A minibinder against a DUF6314 domain-containing protein from Thalassospira

The binder covered a surface of this Thalassospira DUF6314 domain-containing protein that was built mostly from beta strands. Methionine, leucine and aromatic side chains lay there among charged residues, with a short loop also contributing. The 65-residue starting design met this surface mainly through its first helix and third strand. The structures and binding effects described here were computed, so they are plausible estimates and not measurements.

Target sequence: MVPKPELPAHRIFNSLQGDWTLERGMGDMGHFAGTARFFSATDSAANSLRYREEGVLHRFDGQKFEGYREYDFVLHDDAIELLFRDPVGFGNRYVLLNFSQTTQPDGNTPENGLFVQDHHPCGDDIYHHRMFWQDTNHFETRIKVTGPNKDYELHSLYQRQTTQN

Starting binder sequence: MEKLLKIMKKFLKDLLKFYSKKGELNDEIKATITKKFDEKTKRYYLELVIKDGGIVSVWIDREER

Computed backbone of the complex, before any changes:
């Protein structure tokens, strides 16, 4: 049998595993800095990665707050599904990143990268989740939240941590 | 503990403002504050779970008891 070409979602999913530095701008709240990990959890399905970010929000007044967030990333044919791991809504879908539709908002397709997006309605608010995969060692996300009472954006930069032997 | 709770209350007020278009349009944010123990580090912390947001924590044993 001739091997099938690897779908972008499979390639990205397999490349996500490991450790990443994470930097996130949070407007007037400050700057979050920490690590993100994608790993196979003992209670996870074979086509699933546990995502855990953890770090410190540095407020501009000098106060520091530790934070963490977890998701499960579940690989489907040409998509990666993100499931909540929060105490409320555990196991529900946050977004489905469909890699068959990688065109950027301006209609251009990056030569060396991939762009995916989806939205998540939460009550009267809408979370617009965008991911730009630059290369094996770098990706970004932008989450814009809009609603009757909400209008903010989070920009996260991920850089793979190098492992030496 | 009282000082740490004051800090967390201020944090929640700032977060509500950051989320809001006009500040106090929504006069409610729901959150749970729980004291937890981390077995790996043998440290206590306060964990804030925000209904519409993530999880934030502050270590107790470094600042105040």

Each step made one substitution in the parent sequence, meaning the best-ranked design up to that point.

1. The first step put aspartate in place of Phe18, a residue of the binder's first helix that rested against the target's Met26, Met29, Tyr152 and Leu154. The variant ranked worse than the starting design. It could not be placed on the target with confidence, probably because a short, charged side chain suited this hydrophobic patch poorly.

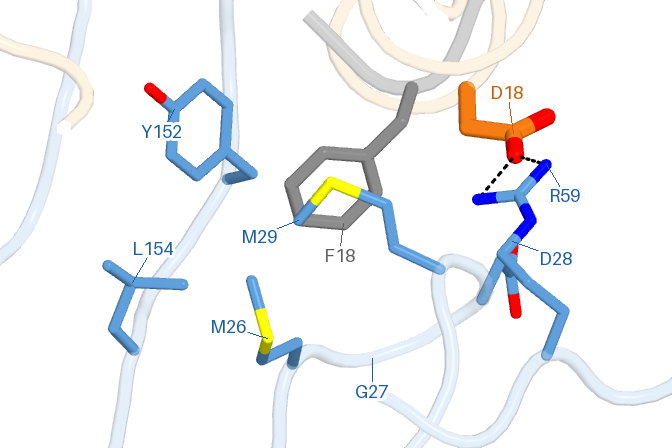
Aspartate (orange) in place of the binder's Phe18 (gray), with target residues including Met26, Met29, Tyr152 and Leu154 in blue. The close-ups each come from a single predicted structure, whose polar contacts are dashed; some don't hold up in repeat predictions, and the text doesn't count them.

2. Isoleucine was tried in place of the same Phe18, the ring lying on the target's Met26, Met29, Tyr152 and Leu154. Predicted binding was weaker, and no reliable bound arrangement emerged. Hydrophobic character alone was apparently insufficient, and the patch may have needed the reach and flat face of a ring.

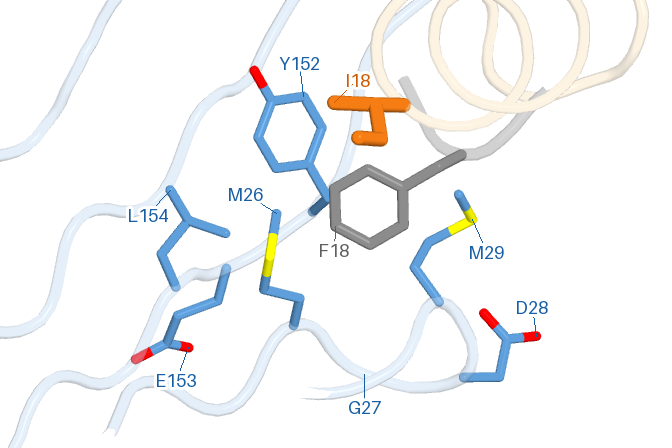
Isoleucine in place of Phe18, beside the target's Met26, Met29, Tyr152 and Leu154.

3. Glutamate went in place of Thr32, on the binder's first strand, where threonine had no consistent contact with the target. This design ranked far better and became the parent sequence. Glu32 made no lasting contact either, but the binder shifted: its Asp14 now touched the target's Met29, its Glu28 the target's Cys122, and its Ile29 the target's Lys150. Binder Val49 left target Pro87, and binder Ile55 lost its packing and backbone hydrogen bond with target Tyr68. The effect seemed indirect, and the contacts did not reveal its cause.

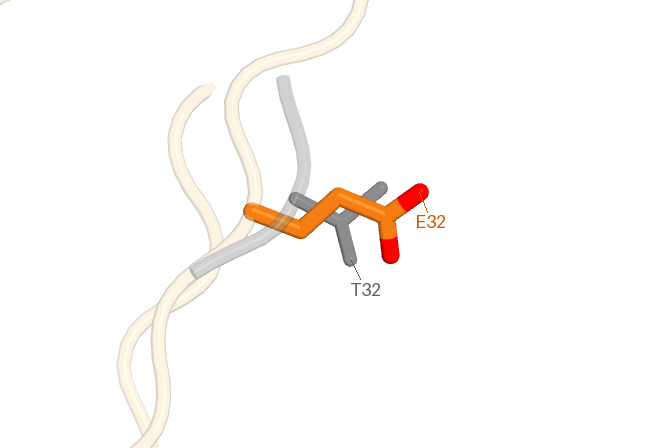
Glutamate in place of Thr32, with no target residue near enough to be drawn.

4. Phe11, on the first helix, sat against the target's Met29, Leu57, Arg59 and Phe65. With glutamate in its place, the design was expected to be a far weaker binder. Its position on the target became uncertain. The likely cost was putting a carboxylate among mostly nonpolar groups, for which the nearby arginine apparently could not compensate.

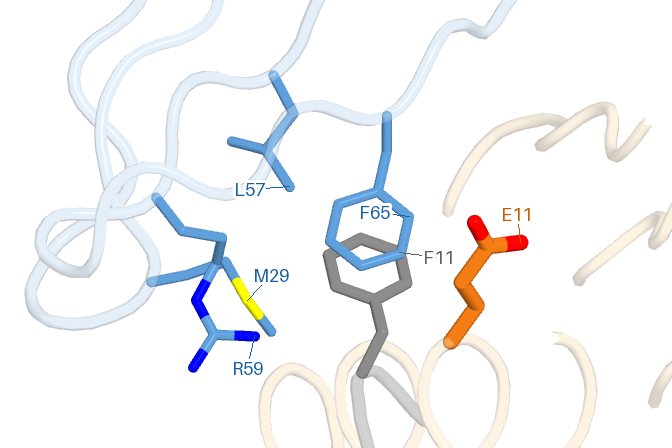
Glutamate in place of Phe11, with the target's Met29, Leu57, Arg59 and Phe65.

5. This step put glutamate in place of Gly53, a binder loop residue whose backbone hydrogen-bonded to the target's Tyr127. The result ranked far worse. Glu53 formed hydrogen bonds with the target's Tyr127 and Tyr152, but the binder moved. Its Lys51 lost a salt bridge to target Asp86, and its Asp52 lost a backbone hydrogen bond to target Tyr127 and packing against target Lys150, while contacts appeared with the target's Pro87, Val88 and Asp151. Making room for a side chain may have disturbed the loop more than the new bonds repaid.

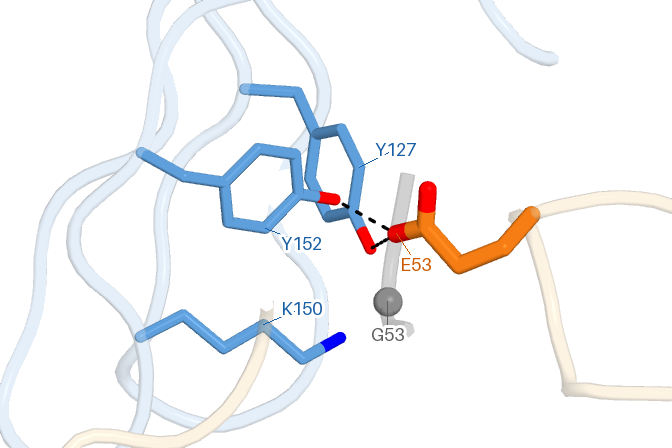
Glutamate in place of Gly53 near the target's Tyr127, Lys150 and Tyr152, with the old binder overlaid on the new pose.

6. Leucine went in place of Phe11, whose ring touched the target's Met29, Leu57, Arg59 and Phe65. Predicted binding was much weaker. Leu11 reached only Phe65, and the binder shifted, gaining contacts with the target's Tyr68 and Asp151 while losing ones with its Asp86, Cys122 and Tyr127. Together with step 4, this suggested that the site needed a large ring to span it, beyond simply being nonpolar.

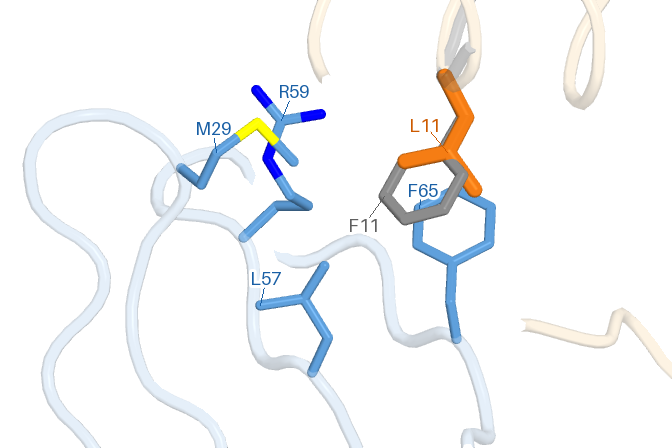
Leucine in place of Phe11, shown with the target's Met29, Leu57, Arg59 and Phe65.

7. Valine was put in place of Phe18, which in the Glu32 parent sequence still lay on the target's Met26, Met29, Tyr152 and Leu154. The substitution was expected to hurt greatly. No dependable placement was found, consistent with valine being too small to cover the patch. Its branching next to the backbone also tends to be unfavorable in a helix.

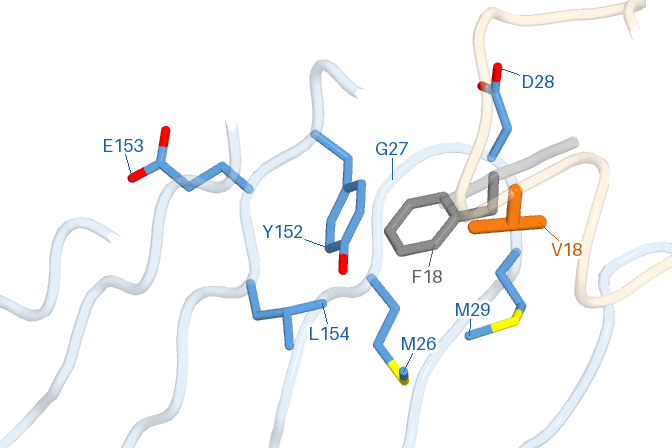
Valine in place of Phe18, near the target's Met26, Met29, Tyr152 and Leu154.

8. Asp14, on the first helix, touched the target's Met29 and Arg59 and formed a salt bridge with the arginine. Asparagine in its place ranked far worse, and the complex could not be modelled confidently. Because asparagine has nearly the same size but no charge, the pairing with the target's Arg59 was probably what mattered.

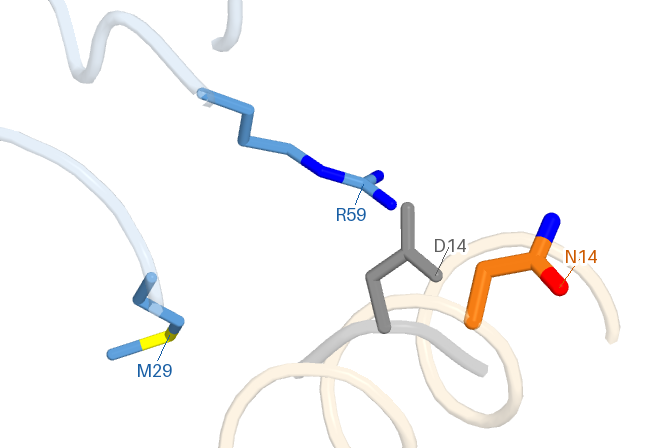
Asparagine in place of Asp14, with the target's Met29 and Arg59.

9. Leucine went in place of Asp61, a third-strand residue that lay against the target's Phe65. Predicted binding was far stronger, and this design, carrying Glu32 and Leu61, became the parent sequence. Leu61 kept the Phe65 contact, and the binder's Ile7, Met8 and Ile55 gained contacts with the target's Gln63, Phe65 and Phe84, respectively. The binder's Asp52 and Gly53 lost their backbone hydrogen bonds to target Tyr127, and Asp52 its packing against target Lys150. A nonpolar side chain was presumably a better neighbor for the aromatic ring than a carboxylate, which is costly to remove from water.

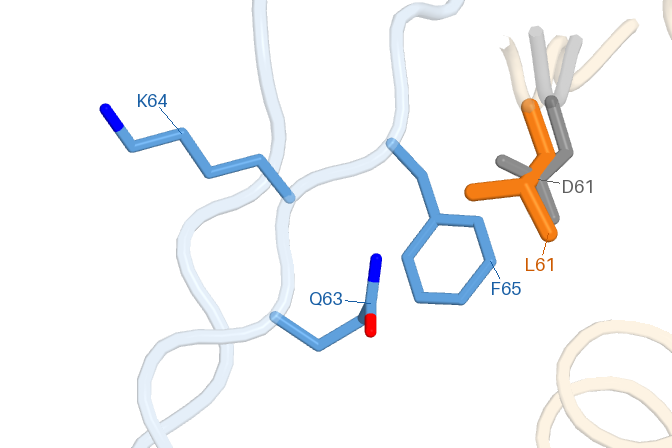
Leucine in place of Asp61, alongside the target's Gln63, Lys64 and Phe65.

10. Tyrosine was tried in place of Ile55, which reached from the third strand to the target's Arg69, Phe84 and Tyr127. The variant ranked worse. Tyr55 kept those neighbors and added packing and hydrogen bonds with the target's Tyr71 and Tyr94. However, binder Ser57 lost its hydrogen bond to target Arg69, and binder Asp52 no longer rested on target Tyr152. The larger ring may have made its contacts at the expense of those around it.

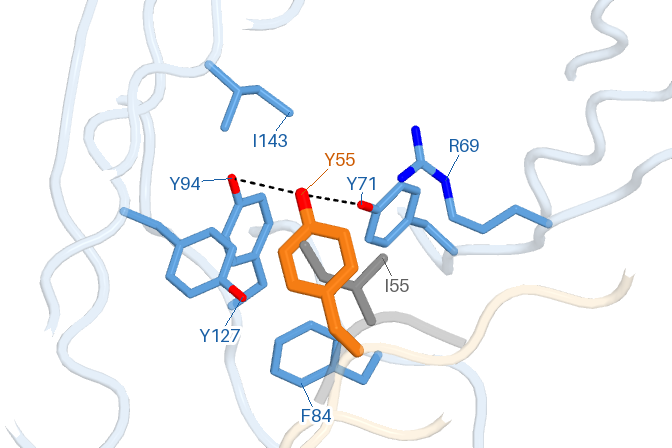
Tyrosine in place of Ile55, among the target's Arg69, Tyr71, Phe84, Tyr94 and Tyr127.

11. Valine in place of Phe18 was repeated in the parent sequence containing Leu61, where the ring still covered the target's Met26, Met29, Tyr152 and Leu154. The design was expected to be a weaker binder. This time it could be placed, with Val18 touching only Met29 and the binder's Asp14 no longer packed against target Arg59. This supported the idea that valine was too short for the patch.

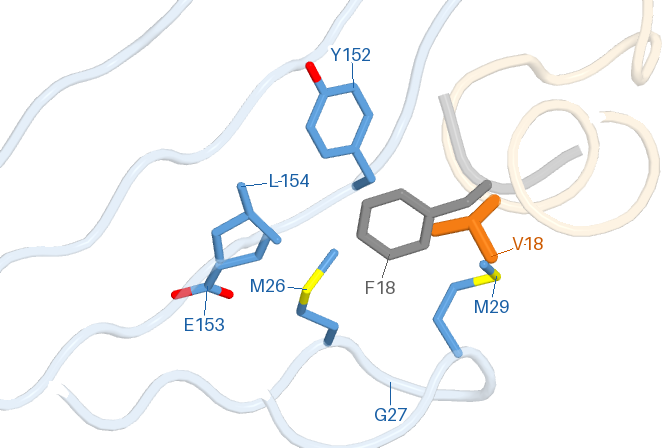
Valine in place of Phe18, with the target's Met26, Gly27, Met29, Tyr152 and Leu154.

12. Ser20, in the loop after the first helix, only grazed the target's Asn149. Alanine in its place left the ranking about the same and was not kept. Ala20 made equally faint contact, while binder Asp52 regained its backbone hydrogen bond to target Tyr127. The serine hydroxyl seemed to contribute little.

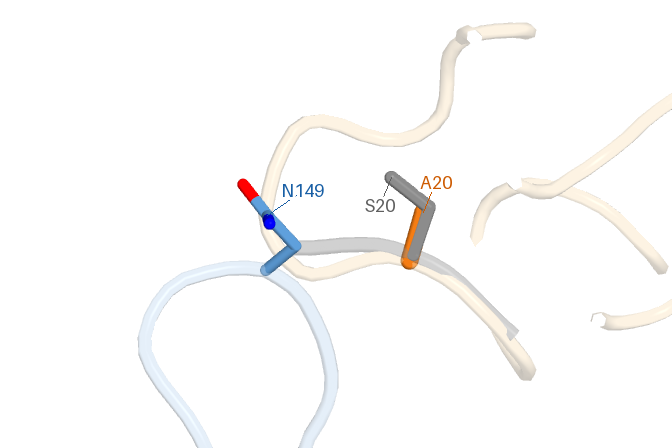
Alanine in place of Ser20, next to the target's Asn149.

13. Lysine went in place of Ile60, a third-strand residue that touched the target's Glu66 and Tyr68 and shared a backbone hydrogen bond with Glu66. Predicted binding was essentially unchanged, and the parent sequence stood. Lys60 kept the backbone bond but lost the packing, and binder Met8 came away from target Phe65. The backbone pairing probably counted for more here than the side chain.

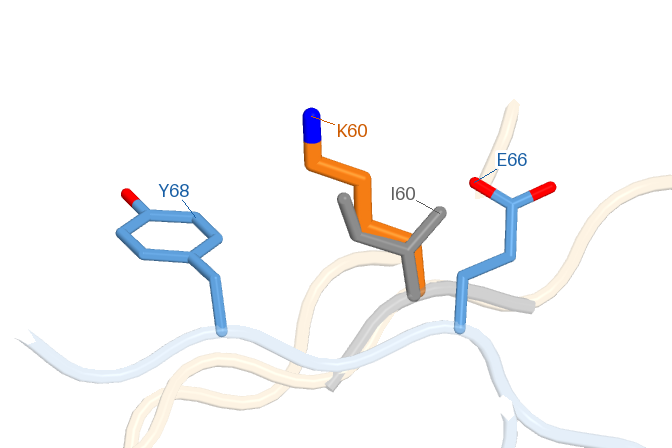
Lysine in place of Ile60, with the target's Glu66 and Tyr68.

14. Aspartate was put in place of Ser20, the loop residue that brushed the target's Asn149. It ranked about level with the parent sequence and was not carried forward. The binder's Asp20 and Lys22 settled against Asn149, and its Gly53 backbone bonded to the target's His120 and Tyr127. Meanwhile binder Lys21 lost a hydrogen bond to target Gly147 and contact with target Pro148, and binder Asp14 lost packing against target Arg59. These gains and losses may have cancelled.

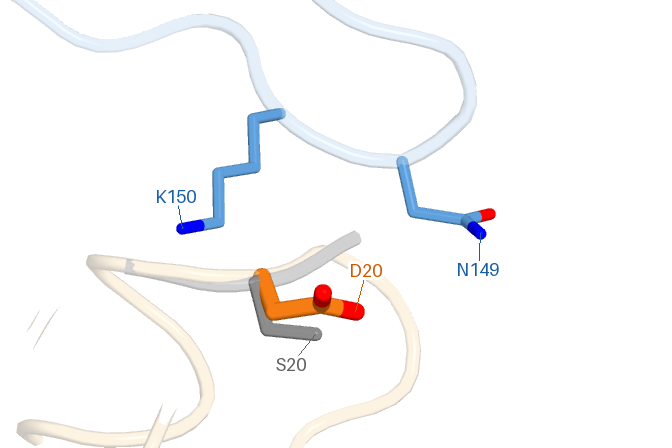
Aspartate in place of Ser20, near the target's Asn149 and Lys150.

15. This step put asparagine in place of Gly54, a binder loop residue in marginal contact with the target's Phe84. The substitution was expected to hurt. Asn54 lay against Phe84 and binder Asp52 regained its backbone bond to target Tyr127, but binder Glu28 parted from target Cys122. The contacts gave no clear explanation, though the loop may have relied on backbone angles that glycine adopts most easily.

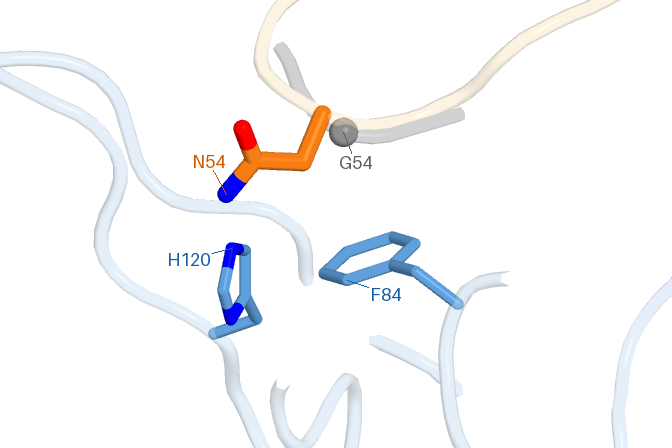
Asparagine in place of Gly54, with the target's Phe84 and His120.

16. Glutamine was tried in place of Ile60, which lay against the target's Glu66 and Tyr68 and paired with the Glu66 backbone. The ranking hardly moved, so isoleucine stayed. Like lysine, Gln60 retained only the backbone hydrogen bond, again suggesting that side-chain packing at this position was dispensable.

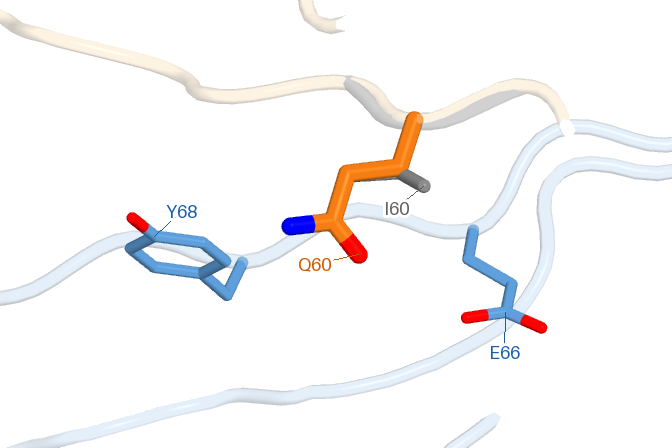
Glutamine in place of Ile60, beside the target's Glu66 and Tyr68.

17. Tyrosine went in place of Leu15, a first-helix residue touching the target's Met29. Predicted binding was weaker. Tyr15 still touched only Met29, and although binder Phe18 gained contact with target Gly27, the binder's Asp14, Glu28 and Asp52 lost packing against the target's Met29, Cys122 and Tyr127, respectively. The extra bulk probably unsettled the fit without finding a new partner.

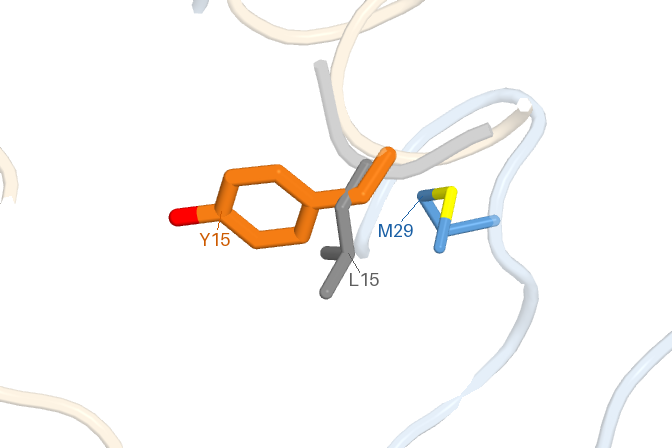
Tyrosine in place of Leu15, with the target's Met29.

The best design overall came from step 9, with glutamate in place of Thr32 and leucine in place of Asp61. It ranked far better than the starting design, and its interface was predicted with confidence.

Final binder sequence: MEKLLKIMKKFLKDLLKFYSKKGELNDEIKAEITKKFDEKTKRYYLELVIKDGGIVSVWILREER

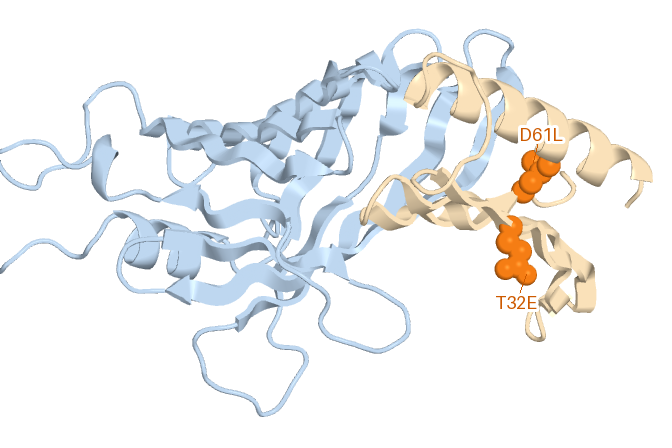
The whole final complex, with the target pale blue, the binder pale orange and the changed side chains, Glu32 and Leu61, as orange spheres.

The predictions favored a helix presenting phenylalanine at binder positions 11 and 18, the first over the target's Met29, Leu57 and Phe65 and the second over its Met26, Met29, Tyr152 and Leu154. They also favored a negative charge at binder position 14, opposite target Arg59, and a nonpolar side chain at position 61, against target Phe65. Glutamate was strongly preferred to threonine at binder position 32, for reasons the contacts left open. In the final model, the binder's Val58 and Ile60 paired with the backbone of the target's Tyr68 and Glu66, its Trp59 lay among the target's Met26, Phe32, Leu57 and Phe65, and its Asp52 formed a salt bridge with target Lys150. Of these binder residues, only Ile60 was varied.

The substitutions to avoid, by these predictions, were smaller or acidic side chains in place of either phenylalanine, loss of the charge on Asp14, tyrosine in place of Leu15 or Ile55, and the polar side chains tried at Gly53 and Gly54. Binder positions 20 and 60 tolerated the alternatives tested. New hydrogen bonds did not in themselves improve the ranking, which favored keeping the target's hydrophobic surface covered and its Arg59 paired.